# Design review: an antibody Fv against a Bacillales glutaredoxin domain

The target was a glutaredoxin domain-containing protein from Bacillales, and the sequence used may represent a single domain of it.

Target sequence: MGEALSVVVWSKQGCHYCEEVKQYLKEKEIAYQTVDVTNHDDRRDILEIKYGVRYVPIIEIGRGSVYESVTEVGIPHLEKVLKVYNNKKSRV

The binder was an antibody Fv, made of the variable domains of a heavy chain (HC) and a light chain (LC).

Starting design: VH: QVQLQESGAGLVKPSETLSLTCGVAGGSTGIVLYSWIRQPPGKGLEWIGEISTGGGTLYNPSLKSRVTISVDTSKSQFSLKLSSVTAADTAVYYCARRPYDGESNKPFDYWGQGTLVTVSS VL: DIQMTQSPSILSASVGDRVTITCRASQSIDSNLAWYQQKPGKAPTLVIYDASTLQSGVPSRFSGTESGTEFTLTISSLQPDDFATYYCQQNYNFPFTFGQGTKLEIK

The site combined helical target residues, including H16, Y17, E20, R44 and I75 to H77, with loop residues K12, R54 to P57 and E72 to G74. Binder residues are prefixed HC or LC throughout, and residues without a prefix belong to the target. Numbering is sequential along each chain and follows no antibody scheme.

In the starting design, CDR-H1 lay against Y17 and Y55, CDR-H2 reached H16, Y17, E72, V73 and H77, and CDR-H3 met Y17, R44, Y55, V56 and V73. LC F94 rested on H16. All structures, and every gain, loss or tie described here, were computed rather than measured.

## 1. HC G56Y

HC G56, in CDR-H2, made only glancing contact with Y17, V73, G74 and P76, and the first design replaced it with tyrosine. Carrying HC G56Y, the Fv was predicted to be a weaker binder than the starting design, which remained the running best.

The variant could not be placed on the target with confidence, so its contacts were unknown. A large aromatic ring may simply have lacked room where the glycine had been.

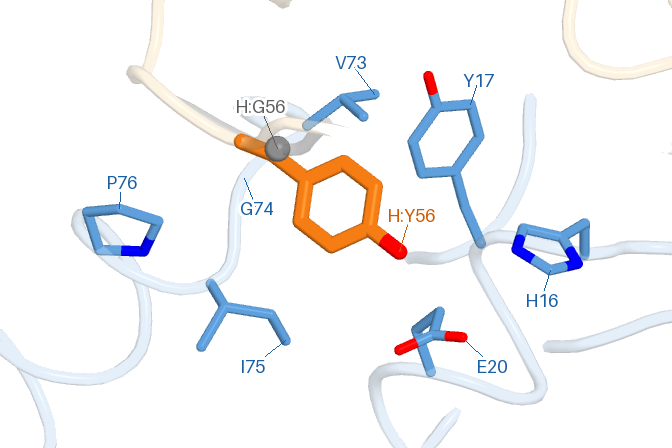
HC G56Y near target H16, Y17, E20 and V73 to P76, with the old side chain in gray, the new one in orange and target residues in blue. Each close-up shows one of several predicted models, with close polar atoms joined by dashes; a bond that most other predictions lack is treated as absent in the text.

## 2. HC T53N

HC T53, also in CDR-H2, formed a hydrogen bond with E72 and was changed to asparagine. The computed target engagement of HC T53N was comparable to that of the running best, and the substitution was not kept.

The asparagine only brushed E72. Since the hydrogen bond disappeared at no evident cost, it probably contributed little, as often happens when water can satisfy both partners.

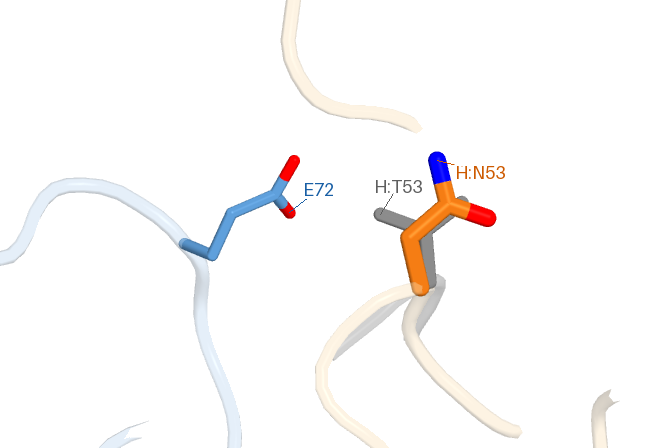
HC T53N beside target E72.

## 3. HC G56S

This design put serine in place of HC G56, the glycine that grazed Y17, V73, G74 and P76. The binder carrying HC G56S was predicted to outperform the running best, and it took over that role.

The serine packed against Y17 and G74 and formed hydrogen bonds with E20 and the backbone of I75. Its short side chain seemed to fit a narrow space while bringing a hydroxyl within reach of polar groups that glycine had left unused.

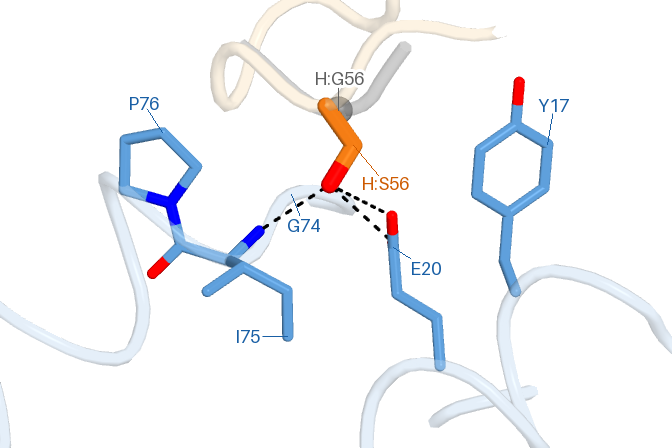
HC G56S among target Y17, E20, G74, I75 and P76.

## 4. HC L58I

HC L58, a CDR-H2 residue resting on H16, was exchanged for its isomer isoleucine. With HC L58I, the Fv was expected to be a stronger binder than the running best, and the substitution was carried forward alongside HC G56S.

The isoleucine lay against both H16 and Y17, and the backbone of HC G54 gained a hydrogen bond to E72. Moving the side-chain branch closer to the backbone probably gave a better match to this helical surface and may have helped the neighboring loop settle.

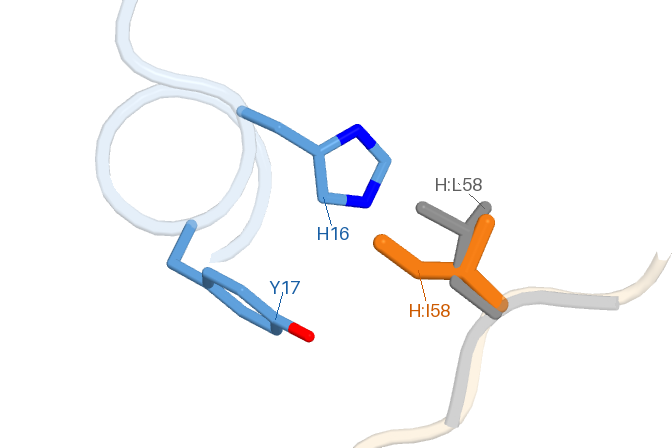
HC L58I beside target H16 and Y17.

## 5. HC G102R

In the running best, HC G102 of CDR-H3 lightly touched K12, R44, Y55 and V56. This design replaced it with arginine. The modelled effect of HC G102R on target engagement was about neutral, so the running best stood.

The arginine packed against Y55 and V73 and hydrogen-bonded to the backbones of V56, P57 and T71, while its own backbone paired with that of V56. The pose also shifted. HC I31 moved from Y55 to Y17, HC E50 switched its hydrogen bond from Y17 to H16, HC L33 gained contact with H16, and HC S52 lost its bond to the V73 backbone. The gains and losses plausibly cancelled.

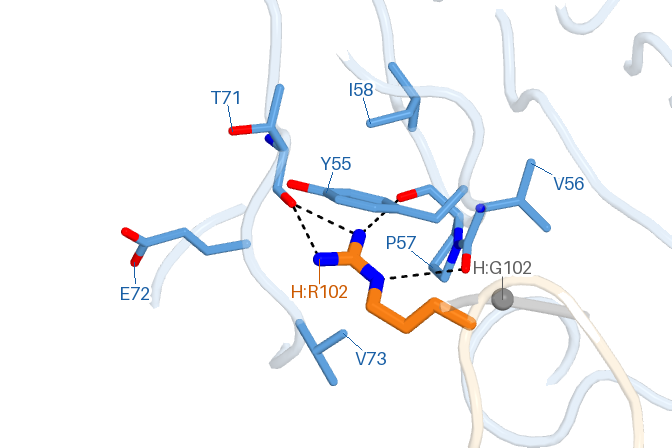
HC G102R with target Y55 to I58 and T71 to V73.

## 6. HC Y100F

HC Y100, in CDR-H3, sat against Y17, Y55, V56 and V73 and hydrogen-bonded to the V56 backbone. Changing it to phenylalanine removed only the hydroxyl. The binder carrying HC Y100F was predicted to underperform the running best and was set aside.

The ring still met Y17, Y55 and V56, but the hydrogen bond and the V73 contact were gone, and HC E103 no longer lay against R44. The hydroxyl probably anchored the ring to the target's main chain and helped position the rest of CDR-H3.

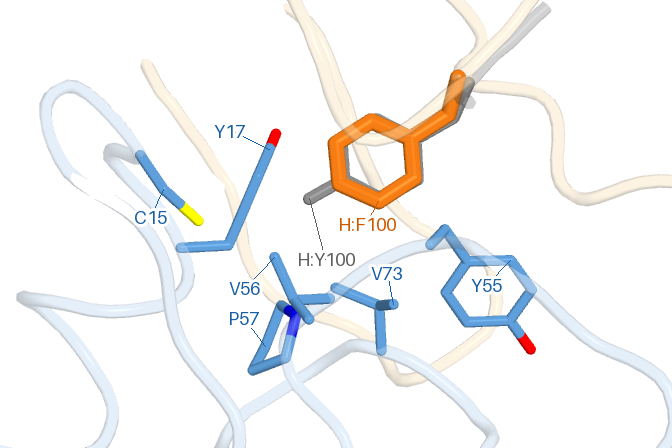
HC Y100F among target C15, Y17, Y55, V56, P57 and V73.

## 7. HC G102D

HC G102, with its faint contacts to K12, R44, Y55 and V56, was next changed to aspartate. Carrying HC G102D, the Fv was computed to be a stronger binder than the running best. The new running best was HC G56S/L58I/G102D.

The aspartate formed a salt bridge with R44, packed against K12 and V56, and hydrogen-bonded to the V56 backbone. Its own backbone bonded to K12. A short acidic side chain appeared well suited to this basic patch, where it could pair with a positive charge and the main chain at once.

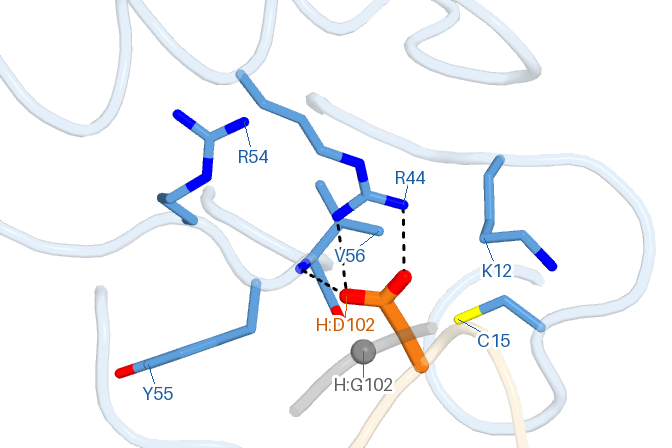
HC G102D among target K12, C15, R44, R54, Y55 and V56.

## 8. HC E50R

HC E50, at the start of CDR-H2, formed a hydrogen bond with Y17. Substituting arginine lengthened the side chain and reversed its charge. Predicted target engagement with HC E50R was greatly reduced relative to the running best, and the glutamate stayed.

No reliable pose emerged, so contacts could not explain the loss. Arginine cannot accept a hydrogen bond from a tyrosine hydroxyl as glutamate can, and its bulk may also have been hard to accommodate.

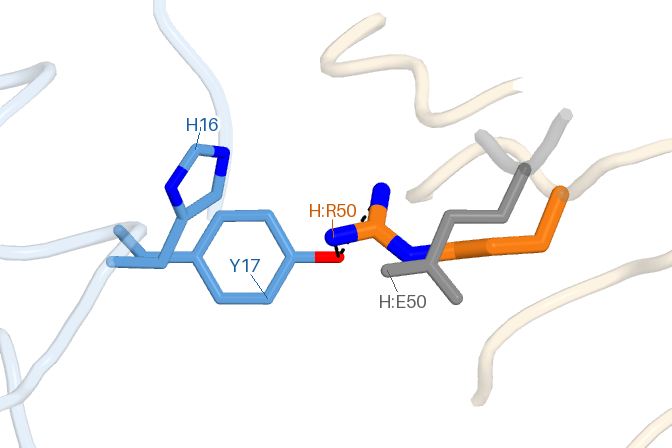
HC E50R near target H16 and Y17.

## 9. HC G55L

HC G55, in CDR-H2, skimmed V73, G74 and P76 and was replaced by leucine. The binder carrying HC G55L was expected to bind less well than the running best and was not retained.

The leucine rested on P76. Relative to the running best, HC S52 gained packing with Y17, LC F94 gained packing with H16, and HC T53 bonded to the V73 backbone, while HC G54 lost its backbone bond to E72. These changes did not clearly account for the result. Glycine may have allowed a loop shape that was strained with leucine.

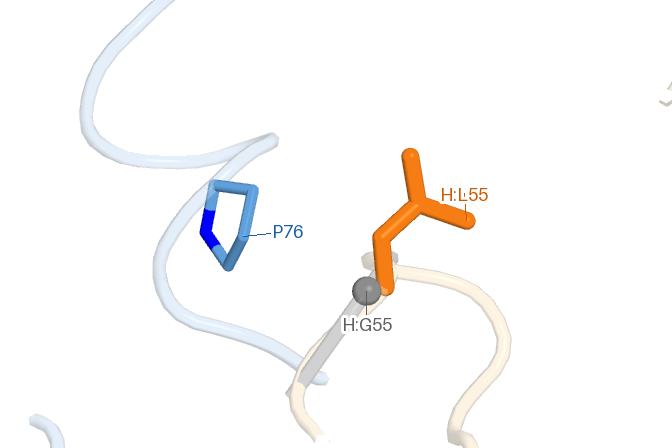
HC G55L beside target P76.

## 10. HC E50Y

This design exchanged HC E50, the hydrogen-bond partner of Y17, for tyrosine. With HC E50Y, the Fv was predicted to be a far weaker binder than the running best, which was unchanged.

The placement of this variant was too uncertain to assign contacts. A neutral replacement and a positive one had both fared very poorly, so charge reversal alone was an unlikely explanation. Both removed the carboxylate and added bulk, and the designs did not separate those effects.

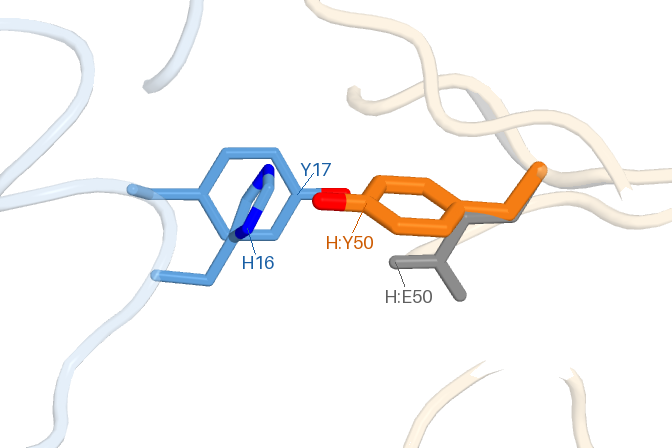
HC E50Y laid onto the earlier design's pose, with target H16 and Y17.

## 11. HC G54S

HC G54 used its backbone to hydrogen-bond with E72 and with the backbones of V73 and H77. Serine added a small side chain to this CDR-H2 position. The computed effect of HC G54S was a large drop in target engagement relative to the running best, and the glycine was kept.

The serine bonded to the V73 backbone, but the glycine's main-chain network was lost. HC T53 also lost its bond to E72, and HC S56 came away from Y17. The close approach of the two backbones probably depended on glycine's small size or on the unusual backbone angles it permits.

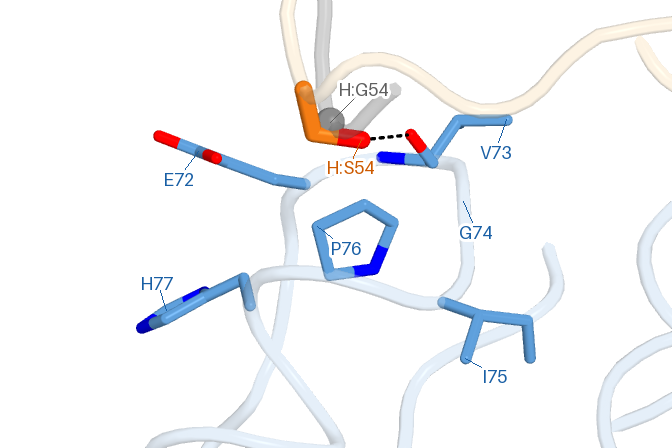
HC G54S alongside target E72 to H77.

## 12. HC I31W

HC I31, in CDR-H1, lay against Y55 and was enlarged to tryptophan. The binder carrying HC I31W was modelled as underperforming the running best and went no further.

The tryptophan reached V53 as well as Y55, and HC T53 gained packing with E72. However, HC E103 came close to D41, bringing negative charges together. That repulsion, or the cost of fitting the larger ring, may have outweighed the added contact.

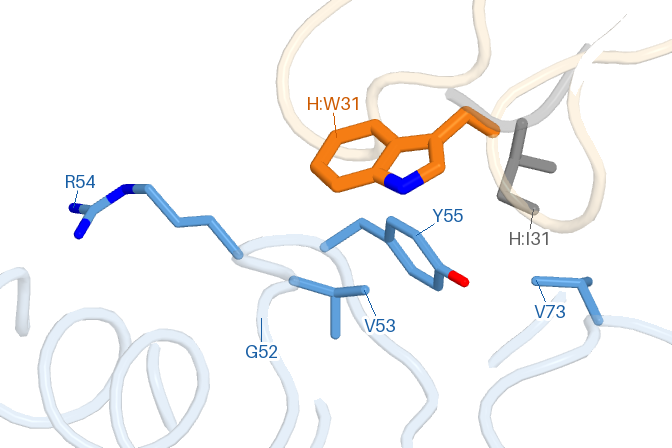
HC I31W with target G52 to Y55 and V73.

## 13. HC D102E

HC D102 held a salt bridge with R44, along with packing and hydrogen bonds to K12 and V56. Glutamate kept the charge and added a methylene group. Carrying HC D102E, the Fv was expected to be a weaker binder than the running best, so aspartate remained.

The glutamate preserved all those interactions and also touched C15 and Y55, so the contacts did not explain the decline. A longer, more flexible side chain may have paid more to adopt the same arrangement.

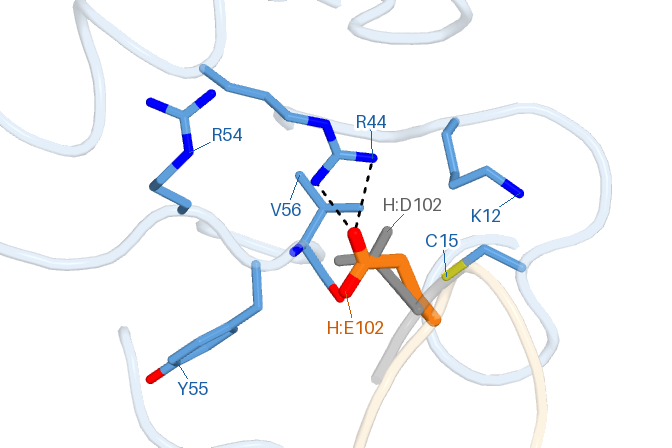
HC D102E among target K12, C15, R44, R54, Y55 and V56.

## 14. HC S56T

HC S56 sat against Y17 and G74 and bonded to E20 and the I75 backbone. Threonine added a methyl group next to its hydroxyl. Modelled target engagement with HC S56T fell far below that of the running best, and serine was retained.

The hydrogen bonds and the Y17 contact survived, while packing moved from G74 to E20. So modest a change did not readily explain so large a loss. Crowding by the branched side chain was one possibility, consistent with the result for tyrosine at this position.

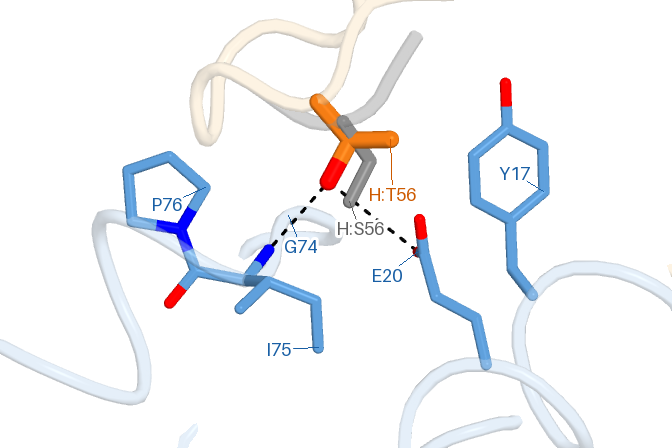
HC S56T among target Y17, E20, G74, I75 and P76.

## 15. HC D102N

HC D102, which paired with R44 and contacted K12 and V56, was changed to asparagine, a neutral residue of similar shape. The binder carrying HC D102N was predicted to fall short of the running best and was not adopted.

The Fv took a different pose. The asparagine hydrogen-bonded to R44 through both side chain and backbone, packed against Y55 and V56, and kept the bond to the V56 backbone. The salt bridge and the K12 contacts were absent. This suggested that the negative charge mattered, although the altered pose made the comparison less direct.

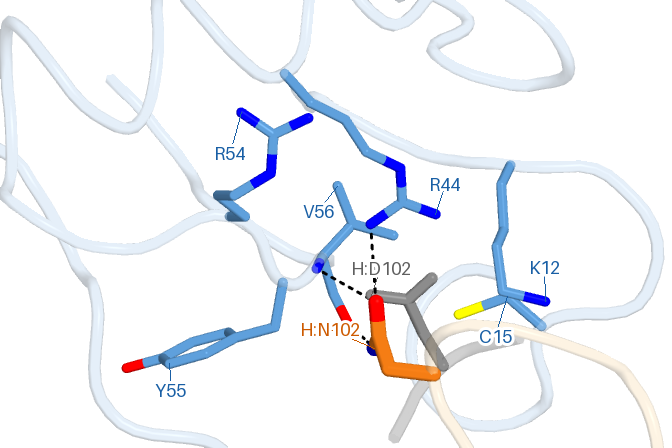
HC D102N among target K12, C15, R44, R54, Y55 and V56.

## The best design and what the target favored

The best design overall was HC G56S/L58I/G102D. It was predicted to bind far better than the starting design, and its interface was modelled with confidence.

Final design: VH: QVQLQESGAGLVKPSETLSLTCGVAGGSTGIVLYSWIRQPPGKGLEWIGEISTGGSTIYNPSLKSRVTISVDTSKSQFSLKLSSVTAADTAVYYCARRPYDDESNKPFDYWGQGTLVTVSS VL: DIQMTQSPSILSASVGDRVTITCRASQSIDSNLAWYQQKPGKAPTLVIYDASTLQSGVPSRFSGTESGTEFTLTISSLQPDDFATYYCQQNYNFPFTFGQGTKLEIK

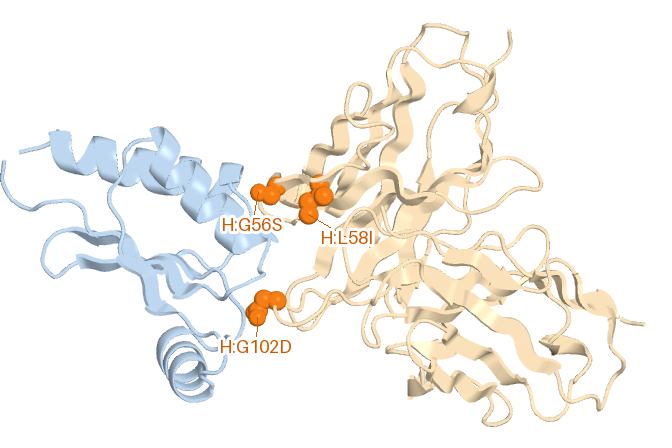
The whole final complex, with the target in pale blue, the binder in pale orange and the side chains of HC G56S/L58I/G102D as orange spheres.

The predictions favored an interface carried mainly by CDR-H2 and CDR-H3. In CDR-H2, they preferred glycine at HC 54 and HC 55, where the loop ran close to E72 through H77, and a small, unbranched hydroxyl side chain at HC 56 to reach E20 and the I75 backbone. The surface at H16 and Y17 was best served by glutamate at HC 50 and hydrophobic, beta-branched isoleucine at HC 58. HC 53 tolerated asparagine in place of threonine.

In CDR-H3, the predictions favored tyrosine at HC 100, with its ring against Y17, Y55 and V73 and its hydroxyl available to the V56 backbone. At HC 102 they favored the short, negatively charged aspartate, facing K12 and R44.

They argued against added bulk at HC 31, HC 50, HC 54 and HC 55, against exceeding the size of serine at HC 56, against removing the HC Y100 hydroxyl, and against lengthening or neutralizing HC D102. Extra contacts alone were a poor guide: the predicted gains came from compact side chains that added interactions while leaving the CDR-H2 backbone bonds in place.